# Fitting a nanobody to a bacterial antitoxin domain

A surface that mixes aromatic, aliphatic and charged side chains poses two problems at once: a partner must cover the nonpolar groups closely, and it must compensate the polar groups for any water it displaces. The site considered here spreads such a mixture across helices and loops. It belongs to an antitoxin Xre/MbcA/ParS-like toxin-binding domain-containing protein from Pseudomonadota, and the binder is a nanobody (VHH).

Target sequence: MATTGFLHQVISDEGFIAANTLAKVLHITQNDLAEVTGLSRDSVTKSARCKSRSTQARLRDTVEIINRVAEWSGGVGRAFAWFRSQPLPSFGDKTAEDLVKEGRAEAVKAYLARIADGGYA

Starting binder: EVQLVESGGGLVQAGGSLRLSCAASGFTFEAAKMGWYRQAPGKQRVVVASILIGVFTDYANSVKGRFTISRDNAKNTVYLQMNSLKPEDTAVYYCARLAGPTSLEPDSWGQGTQVTVSS

Folding the sequences together gives this model.
């Protein structure tokens, strides 16, 4: 679970995120993944529902955020812990998980872009 | 202009503790990776600890378990709590802003604060 290859592990050649593979890579159950992403259990466990546009968008947002932080943290495990547990003061102490569940993944991505710039702006 | 001002250094007995502070201004503090470096007499300046986002901390092996870096974004301040101090910890300690989230290369330095640990 190194910082390189996370996207390759969870995104298929067809461009879909396999929820069971993502759960395995994050060392959680599919039910836990549903909770973390704010998806129904059926959306995560049933193949046709997992491939729906809305489910894939939520999974992709989650994976992209975790992947960006993994580049800085030295590992997917540390990035996932941050995702679930770190209060973000700029967002009223909500976690990245909270924000994604609320449909505010783009705000999290903008926040991470600001950190990537090194605090100069 | 970036300014970093260290304080909290001094003379302390071996086994003792000190807390260093670094007041920062002139940049978006909460987004910056910050670090503490030290330079012992006759030695190169080396990294002691770094911190990004308040949770991604790294430490030199010689200080793990004894030193803790932390930050308070409301006060634009980074701290170094130094416990179980040893004579080999004697050095000038510098606060630094690092060039990016994966970098250990400082782009700004403070003036330094002396820490002296007597046996």
């Amino acid at each position: 679970m190194a910082t390189t290859g996370f996207l390759h592990q969870v995104i298929s050649d067809e461009g879909f995120i396999a929820a069971n593979t993502l759960a395995k890579v994050l060392h959680i159950t599919q039910n836990d993944l549903a909770e973390v992403t704010g998806l129904s259990r059926d959306s995560v466990t049933k193949s046709a529902r997992c491939k729906s546009r809305s489910t894939q968008a939520r999974l992709r947002d989650t994976v992209e955020i975790i992947n960006r932080v993994a580049e800085w943290s030295g590992g997917v495990g540390r990035a996932f812990a941050w995702f679930r547990s770190q209060p973000l003061p700029s967002f009223g102490d909500k976690t990245a998980e909270d924000l994604v569940k609320e449909g505010r993944a783009e705000a999290v991505k903008a926040y991470l872009a600001r950190i990537a710039d090194g605090g100069y702006a | 202009e970036v300014q970093l001002v260290e304080s909290g250094g001094g003379l302390v007995q071996a086994g003792g503790s000190l807390r260093l502070s670094c007041a920062a201004s002139g940049f978006t503090f909460e987004a910056a990776k910050m670090g503490w470096y030290r330079q012992a007499p006759g030695k190169q300046r080396v990294v002691v600890a770094s911190i990004l986002i308040g949770v991604f901390t790294d430490y030199a092996n010689s200080v793990k378990g004894r030193f803790t870096i932390s930050r308070d974004n409301a006060k634009n301040t980074v701290y170094l709590q130094m416990n179980s101090l040893k004579p080999e910890d004697t050095a000038v300690y510098y606060c630094a802003r690092l060039a990016g989230p994966t970098s250990l290369e400082p782009d700004s330095w403070g003036q330094g604060t002396q820490v002296t640990v007597s046996s």

Every judgment of binding, like every structure, comes from computation rather than measurement. Residues are numbered sequentially along each chain, not by an antibody scheme. Each mutant is compared with the baseline, the best design so far, and its edits are carried forward only if predicted binding improves.

## 1. T57D and P101Y

Thr57, in the binder's CDR2 loop, grazes target Arg78, while Pro101 in CDR3 rests against target Trp72 and Ala116. Swapping in T57D and P101Y is predicted to leave a weaker binder, so the baseline stands.

The mutant cannot be placed reliably on the target. Tyrosine may be too large for the space proline occupies, but the new charge at 57 could also contribute.

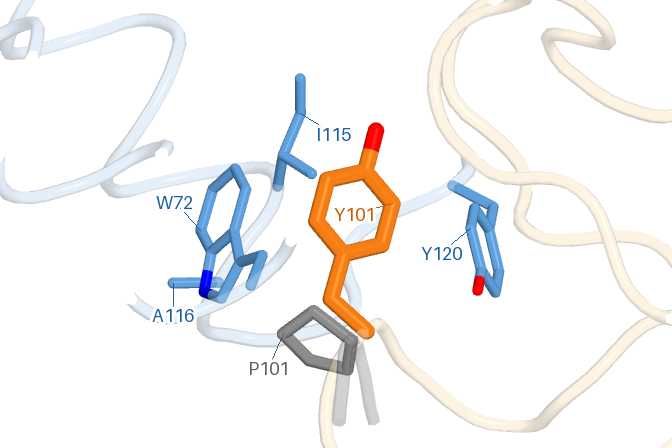
P101Y, with the old side chain gray, the new one orange, and target Trp72, Ile115, Ala116 and Tyr120 blue. Each close-up shows one of several predicted models, with close polar atoms joined by dashes; only those that persist from model to model count as bonds in the text.

## 2. I53V and F56I

Both edits shrink nonpolar CDR2 residues. Ile53 touches target Trp72 and Ile115, and Phe56 lies against target Val69, Ser73 and Trp82. For this pair, predicted binding is lower, and neither edit is kept.

No dependable bound structure emerges. Smaller, beta-branched side chains plausibly leave the hydrophobic surface poorly covered, though their effects cannot be separated.

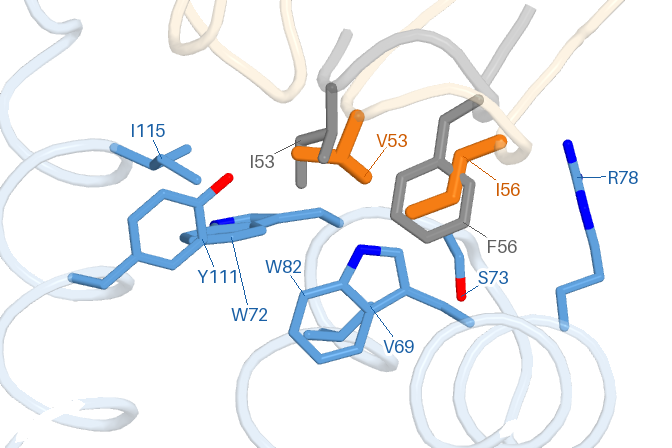
I53V and F56I among target Val69, Trp72, Ser73, Trp82 and Ile115.

## 3. F27V and P101A

Phe27 in CDR1 has no lasting contact with the target, whereas binder Pro101 meets target Trp72 and Ala116. The mutant is one to drop, as it is expected to bind worse.

Its position on the target is uncertain. Alanine lacks the ring with which proline restrains a loop, and losing Phe27 might disturb CDR1 from within.

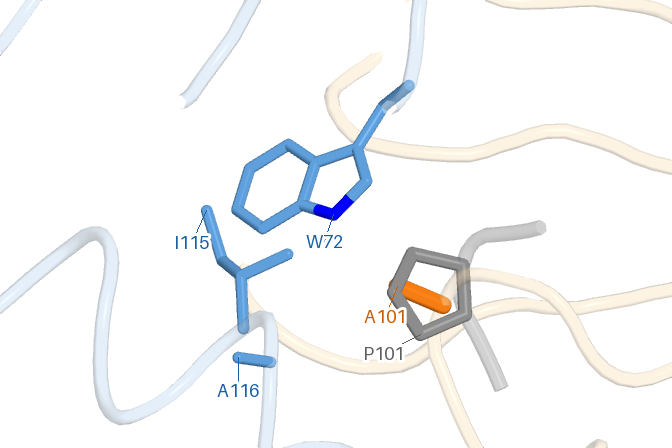
P101A beside target Trp72, Ile115 and Ala116.

## 4. I53L and A99K

Binder Ile53 sits against target Trp72 and Ile115, and Ala99 in CDR3 brushes target Tyr120. Set against the baseline, the mutant shows superior predicted binding, and both edits are carried forward.

Leu53 keeps the old partners and adds target Trp82 and Tyr111, while Lys99 only skims target Gly118. Binder Phe56 also gains target Arg78, and binder Pro101 gains target Ile115. Leucine branches farther from the backbone than isoleucine and probably fits this aromatic patch better, although neither edit is tested alone.

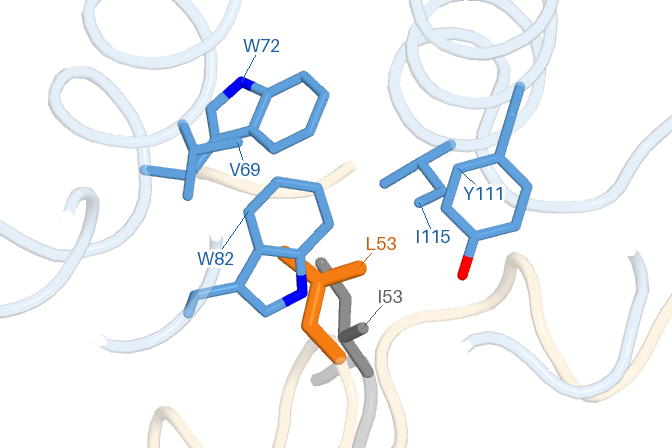
I53L among target Val69, Trp72, Trp82, Tyr111 and Ile115.

## 5. T102K

Thr102 in CDR3 lightly touches target Glu71 and Trp72. Swapping in T102K is predicted to leave about as good a binder, so threonine stays.

Lysine lies more fully against both residues but forms no salt bridge with the glutamate. The cost of ordering its flexible chain may cancel the added contact.

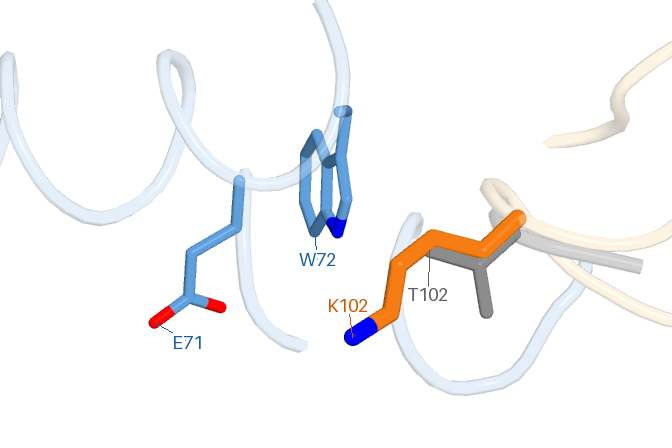
T102K beside target Glu71 and Trp72.

## 6. A31T and P101F

Ala31 in CDR1 contacts target Arg114 and Ile115, and binder Pro101 nestles among target Trp72, Ile115 and Ala116. For these edits, computed binding is far lower, and both are discarded.

The modelled complex is too uncertain to show new contacts. An aromatic ring at 101 may again crowd the target helices, with threonine's share of the loss unknown.

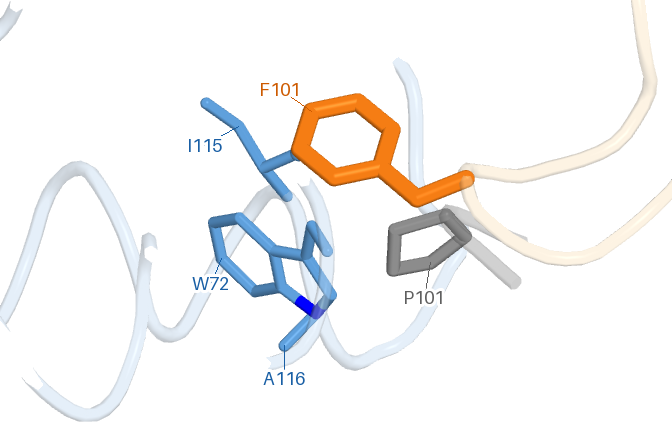
P101F with target Trp72, Ile115 and Ala116.

## 7. E30H and F56D

Glu30 in CDR1 hydrogen-bonds to target Ser90 and Tyr111, while binder Phe56 covers target Val69, Ser73, Arg78 and Trp82. This mutant is dropped, being predicted to bind far worse.

No trustworthy binding geometry is found. Histidine may not reproduce the carboxylate's hydrogen bonds, and aspartate would bring charge to a largely nonpolar patch.

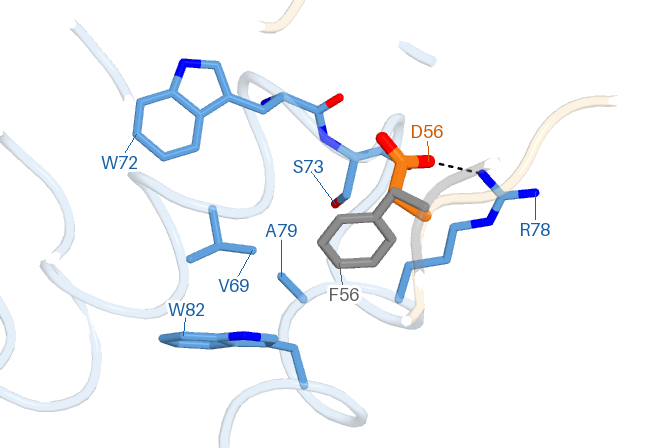
F56D among target Val69, Ser73, Arg78 and Trp82.

## 8. V55Y and R97G

Val55 in CDR2 makes glancing contact with target Arg78, Trp82 and Gln86, and Arg97 in CDR3 leans on target Tyr120. Against the baseline, the mutant's modelled binding is inferior, and it is set aside.

Tyr55 settles against target Ala81, Trp82 and Gln86, but Gly97 holds no contact and binder Leu52 loses target Trp72. Those losses, or a looser CDR3, may outweigh anything tyrosine adds.

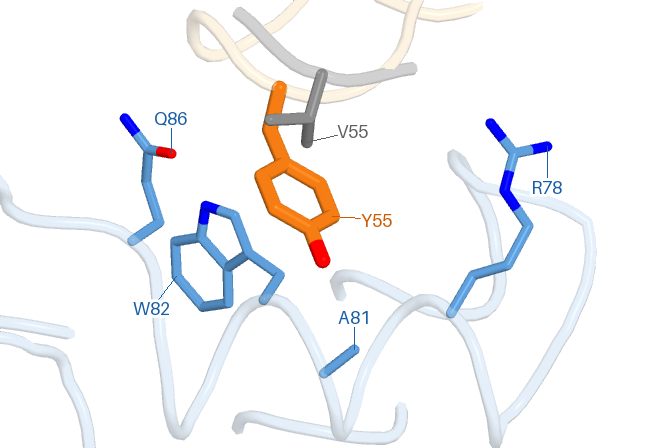
V55Y near target Arg78, Ala81, Trp82 and Gln86.

## 9. A31E

Binder Ala31 presents a methyl group to target Arg114 and Ile115. Swapping in A31E is predicted to give a far stronger binder, which becomes the baseline.

Glu31 forms a salt bridge with target Arg114 and lies along target Tyr111, Arg114 and Ile115. Binder Glu30 gains contact with target Pro89 and a hydrogen bond to the backbone of target Ser90, although binder Thr28 leaves target Gly119. The gain belongs to this one edit, probably because glutamate's methylenes cover the helix while its tip pairs with the positive charge.

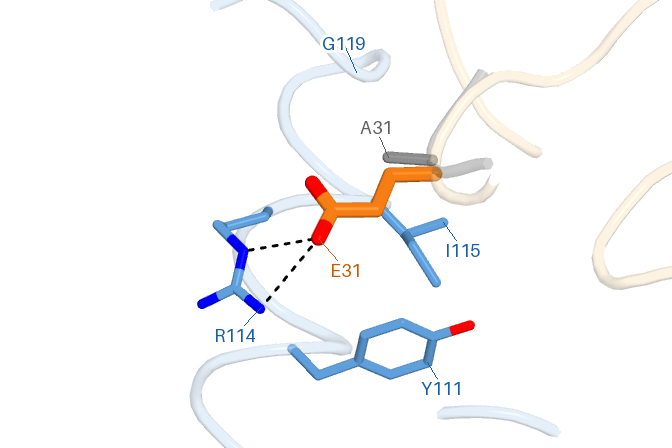
A31E with target Tyr111, Arg114, Ile115 and Gly119.

## 10. F56S

The ring of binder Phe56 spans target Val69, Ser73, Arg78 and Trp82. For F56S, predicted binding is lower, so phenylalanine remains.

Ser56 touches target Ser73 and hydrogen-bonds to the backbone of target Trp72. Binder Leu53 trades target Tyr111 for Val69, and binder Val55 closes on target Trp82. The new bond and these adjustments apparently cannot repay the loss of a broad nonpolar face.

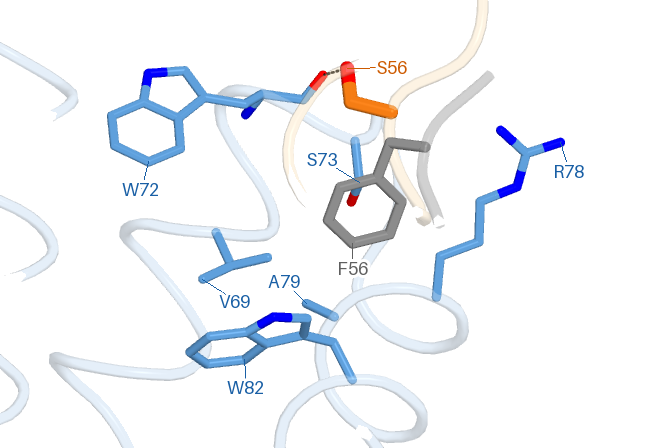
F56S among target Val69, Trp72, Ser73, Arg78 and Trp82.

## 11. E30W and E31D

Binder Glu30 touches target Pro89 and hydrogen-bonds to target Ser90 and Tyr111, while binder Glu31 pairs with target Arg114 and lies along its helix. The mutant is one to drop, with far worse binding expected.

Trp30 keeps target Pro89 and a bond to target Ser90, but loses the backbone and tyrosine bonds. Asp31 retains the salt bridge and bonds to target Tyr111, yet lacks glutamate's packing. Binder Leu53 loses target Ile115, and target Tyr120 exchanges its bond to binder Asp107 for contacts with binder Ala32 and the Leu98 backbone. Either edit may be responsible, but the salt bridge by itself seems insufficient.

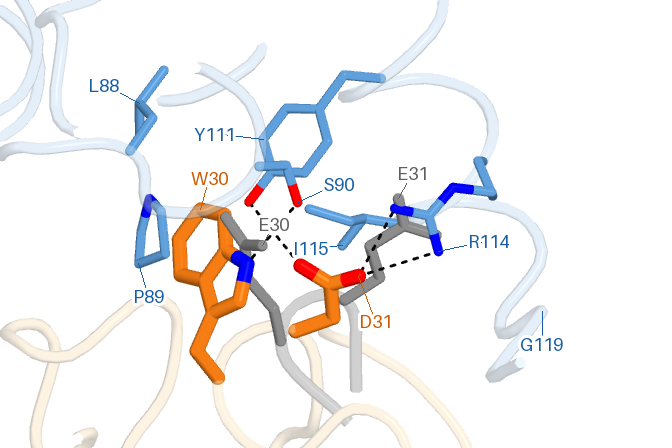
E30W and E31D with target Pro89, Ser90, Tyr111, Arg114 and Ile115.

## 12. E31G and L104D

Binder Glu31 engages target Tyr111, Arg114 and Ile115, whereas Leu104 in CDR3 has no regular target partner. Compared with the baseline, the mutant's computed binding is far inferior, and it is rejected.

Gly31 merely grazes target Ile115 and Gly119, Asp104 remains unengaged, and binder Leu53 loses target Ile115. Removal of glutamate's charge and packing is the likelier cause, though an indirect effect of Asp104 is possible.

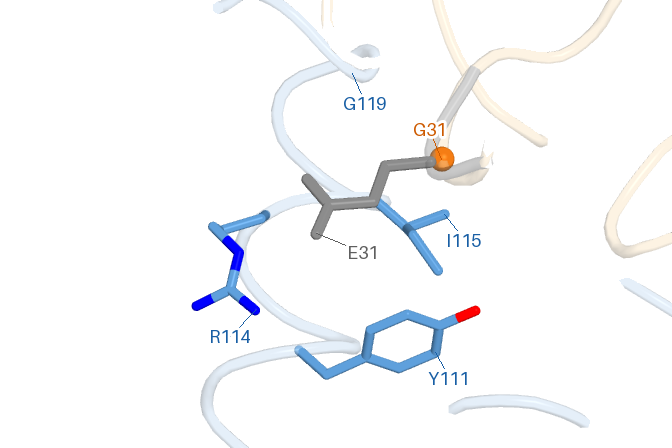
E31G beside target Tyr111, Arg114, Ile115 and Gly119.

## 13. D107M

Asp107 in CDR3 touches target Tyr120 and hydrogen-bonds to it. Swapping in D107M is expected to leave binding about equal, and the baseline is unchanged.

Met107 only brushes target Gly118, but binder Arg97 gains a hydrogen bond to that glycine's backbone. The target's terminal loop may accept one arrangement about as readily as the other.

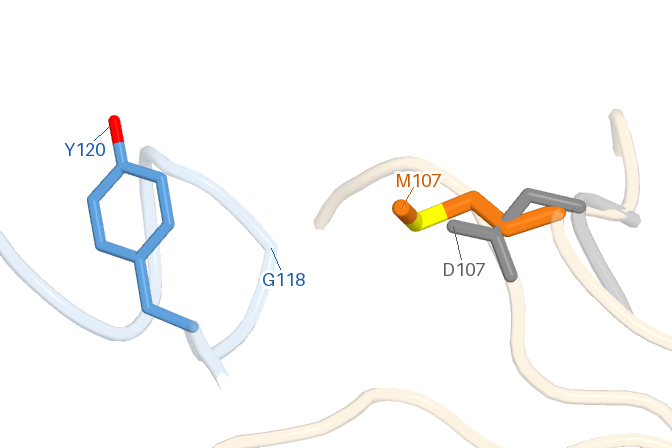
D107M near target Gly118 and Tyr120.

## 14. A32L and V55I

Ala32 in CDR1 skims target Gly118 and Gly119, and binder Val55 just reaches target Trp82 and Gln86. For these enlargements, predicted binding is far lower, and neither is retained.

Leu32 presses against both glycines and Ile55 against target Trp82, while binder Arg97 loses target Tyr120. Leucine might displace the target's tail, but the contacts do not explain so large a loss.

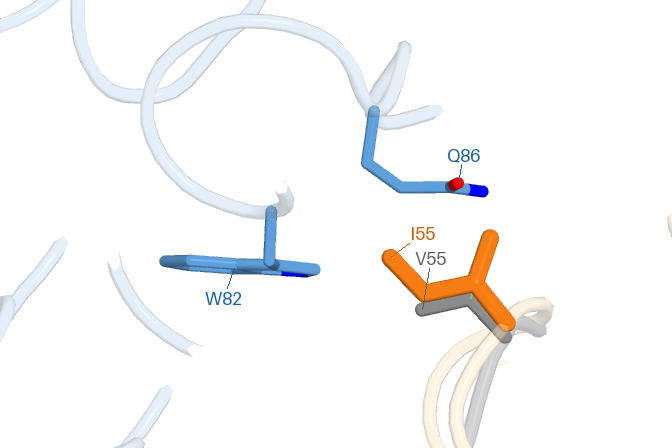
V55I beside target Trp82 and Gln86.

## 15. E31Y and L53I

Binder Glu31 holds the salt bridge to target Arg114, and binder Leu53 contacts target Trp72, Trp82, Tyr111 and Ile115. The mutant is dropped because it is modelled to bind worse.

Tyr31 preserves packing against target Tyr111, Arg114 and Ile115 but cannot form the ion pair. Target Tyr111 loses both its contact with binder position 53 and its bond to binder Glu30. The missing charge and the return to isoleucine could each contribute.

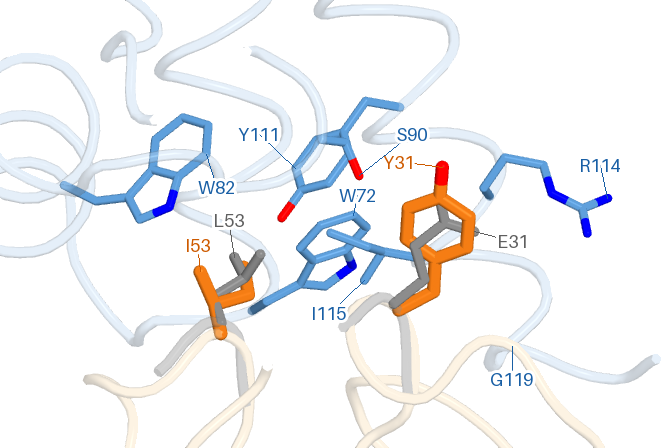
E31Y and L53I among target Trp72, Trp82, Tyr111, Arg114 and Ile115.

## 16. G54D and T102L

Gly54 in CDR2 is in faint contact with target Gln86, as binder Thr102 is with target Glu71 and Trp72. Set against the baseline, the mutant has superior predicted binding, and both edits are adopted.

Asp54 hydrogen-bonds to target Gln86, and Leu102 rests on target Trp72. A carboxylate suits an amide donor and a hydrocarbon suits an indole ring, so either or both may supply the gain.

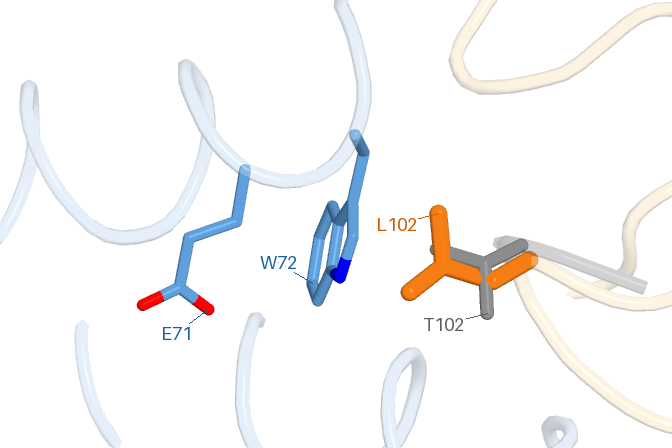
T102L beside target Glu71 and Trp72.

## 17. P101W

Binder Pro101 sits among target Trp72, Ile115 and Ala116. Swapping in P101W is predicted to leave a far weaker binder, so proline stays.

No reliable complex is obtained, but here the loss traces to position 101 alone. Together with the tyrosine, phenylalanine and alanine mutants, it suggests a need for proline's compact shape and backbone restraint.

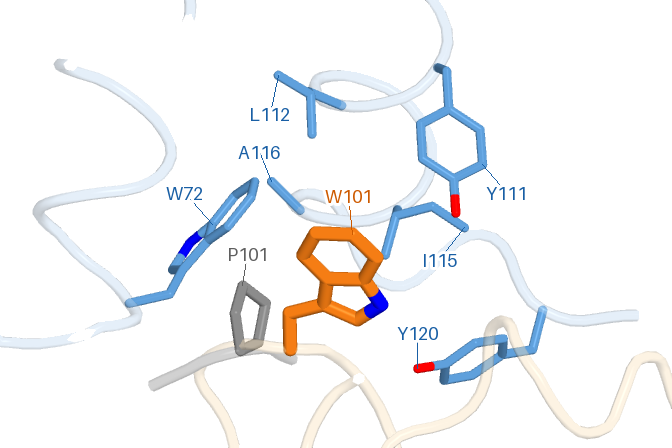
P101W among target Trp72, Tyr111, Leu112, Ile115 and Ala116.

## 18. E30L

Binder Glu30 lies against target Pro89 and Tyr111, hydrogen-bonding to that tyrosine and to the side chain and backbone of target Ser90. For E30L, computed binding is lower, and glutamate is retained.

Leu30 keeps only target Pro89, and binder Asp54 loses its bond to target Gln86. Since leucine is of similar size, the carboxylate's hydrogen bonds are probably what matters.

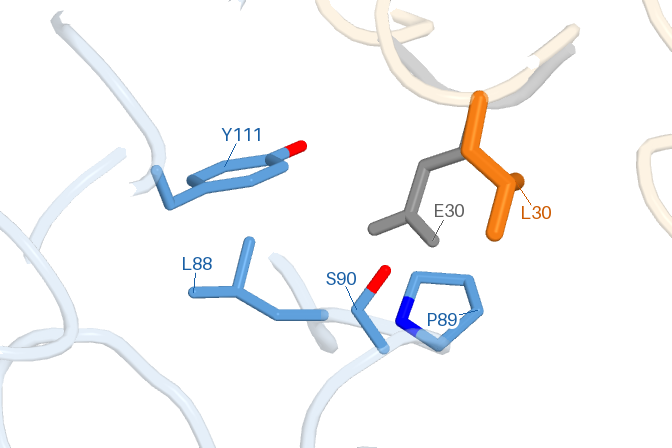
E30L with target Leu88, Pro89, Ser90 and Tyr111.

## What the target asks of a binder

The best design is mutant 16, which carries A31E, I53L, G54D, A99K and T102L. Its interface is modelled with confidence, and it is predicted to bind far better than the starting nanobody.

Final binder: EVQLVESGGGLVQAGGSLRLSCAASGFTFEEAKMGWYRQAPGKQRVVVASILLDVFTDYANSVKGRFTISRDNAKNTVYLQMNSLKPEDTAVYYCARLKGPLSLEPDSWGQGTQVTVSS

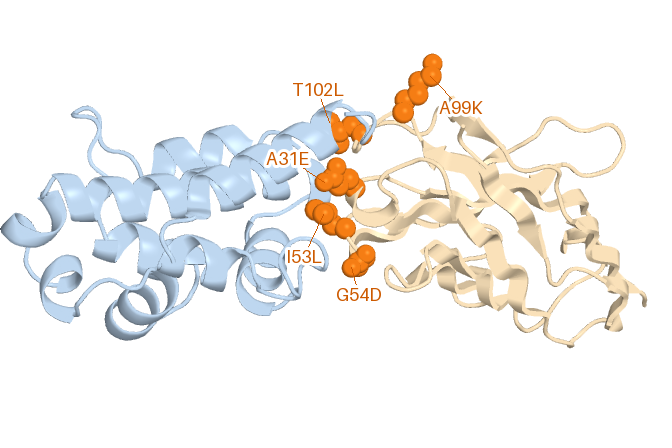
The whole final complex, with the target pale blue, the binder pale orange and the side chains that differ from the start as orange spheres.

The predictions favor a closely fitted nonpolar core. Binder Leu53 reaches across target Val69, Trp72, Trp82, Tyr111 and Ile115, flanked by the binder's aromatic Phe56 and compact Pro101, while binder Leu52 and Leu102 add cover for target Trp72.

Beside this core, they favor glutamate at binder position 30, for hydrogen bonds to target Ser90 and Tyr111, and at 31, for packing and a salt bridge with target Arg114. Binder Asp54 adds a bond to target Gln86, although it, like Leu53 and Leu102, is supported only by paired edits. Binder Arg97 and Asp107 meet target Tyr120, with methionine tolerated at 107.

The predictions argue against aromatic bulk at binder position 101, small or polar residues at 56, and replacing either glutamate. Less certainly, they disfavor removing the side chain at 97 or enlarging those at 32 and 55, where added contact accompanies weaker predicted binding.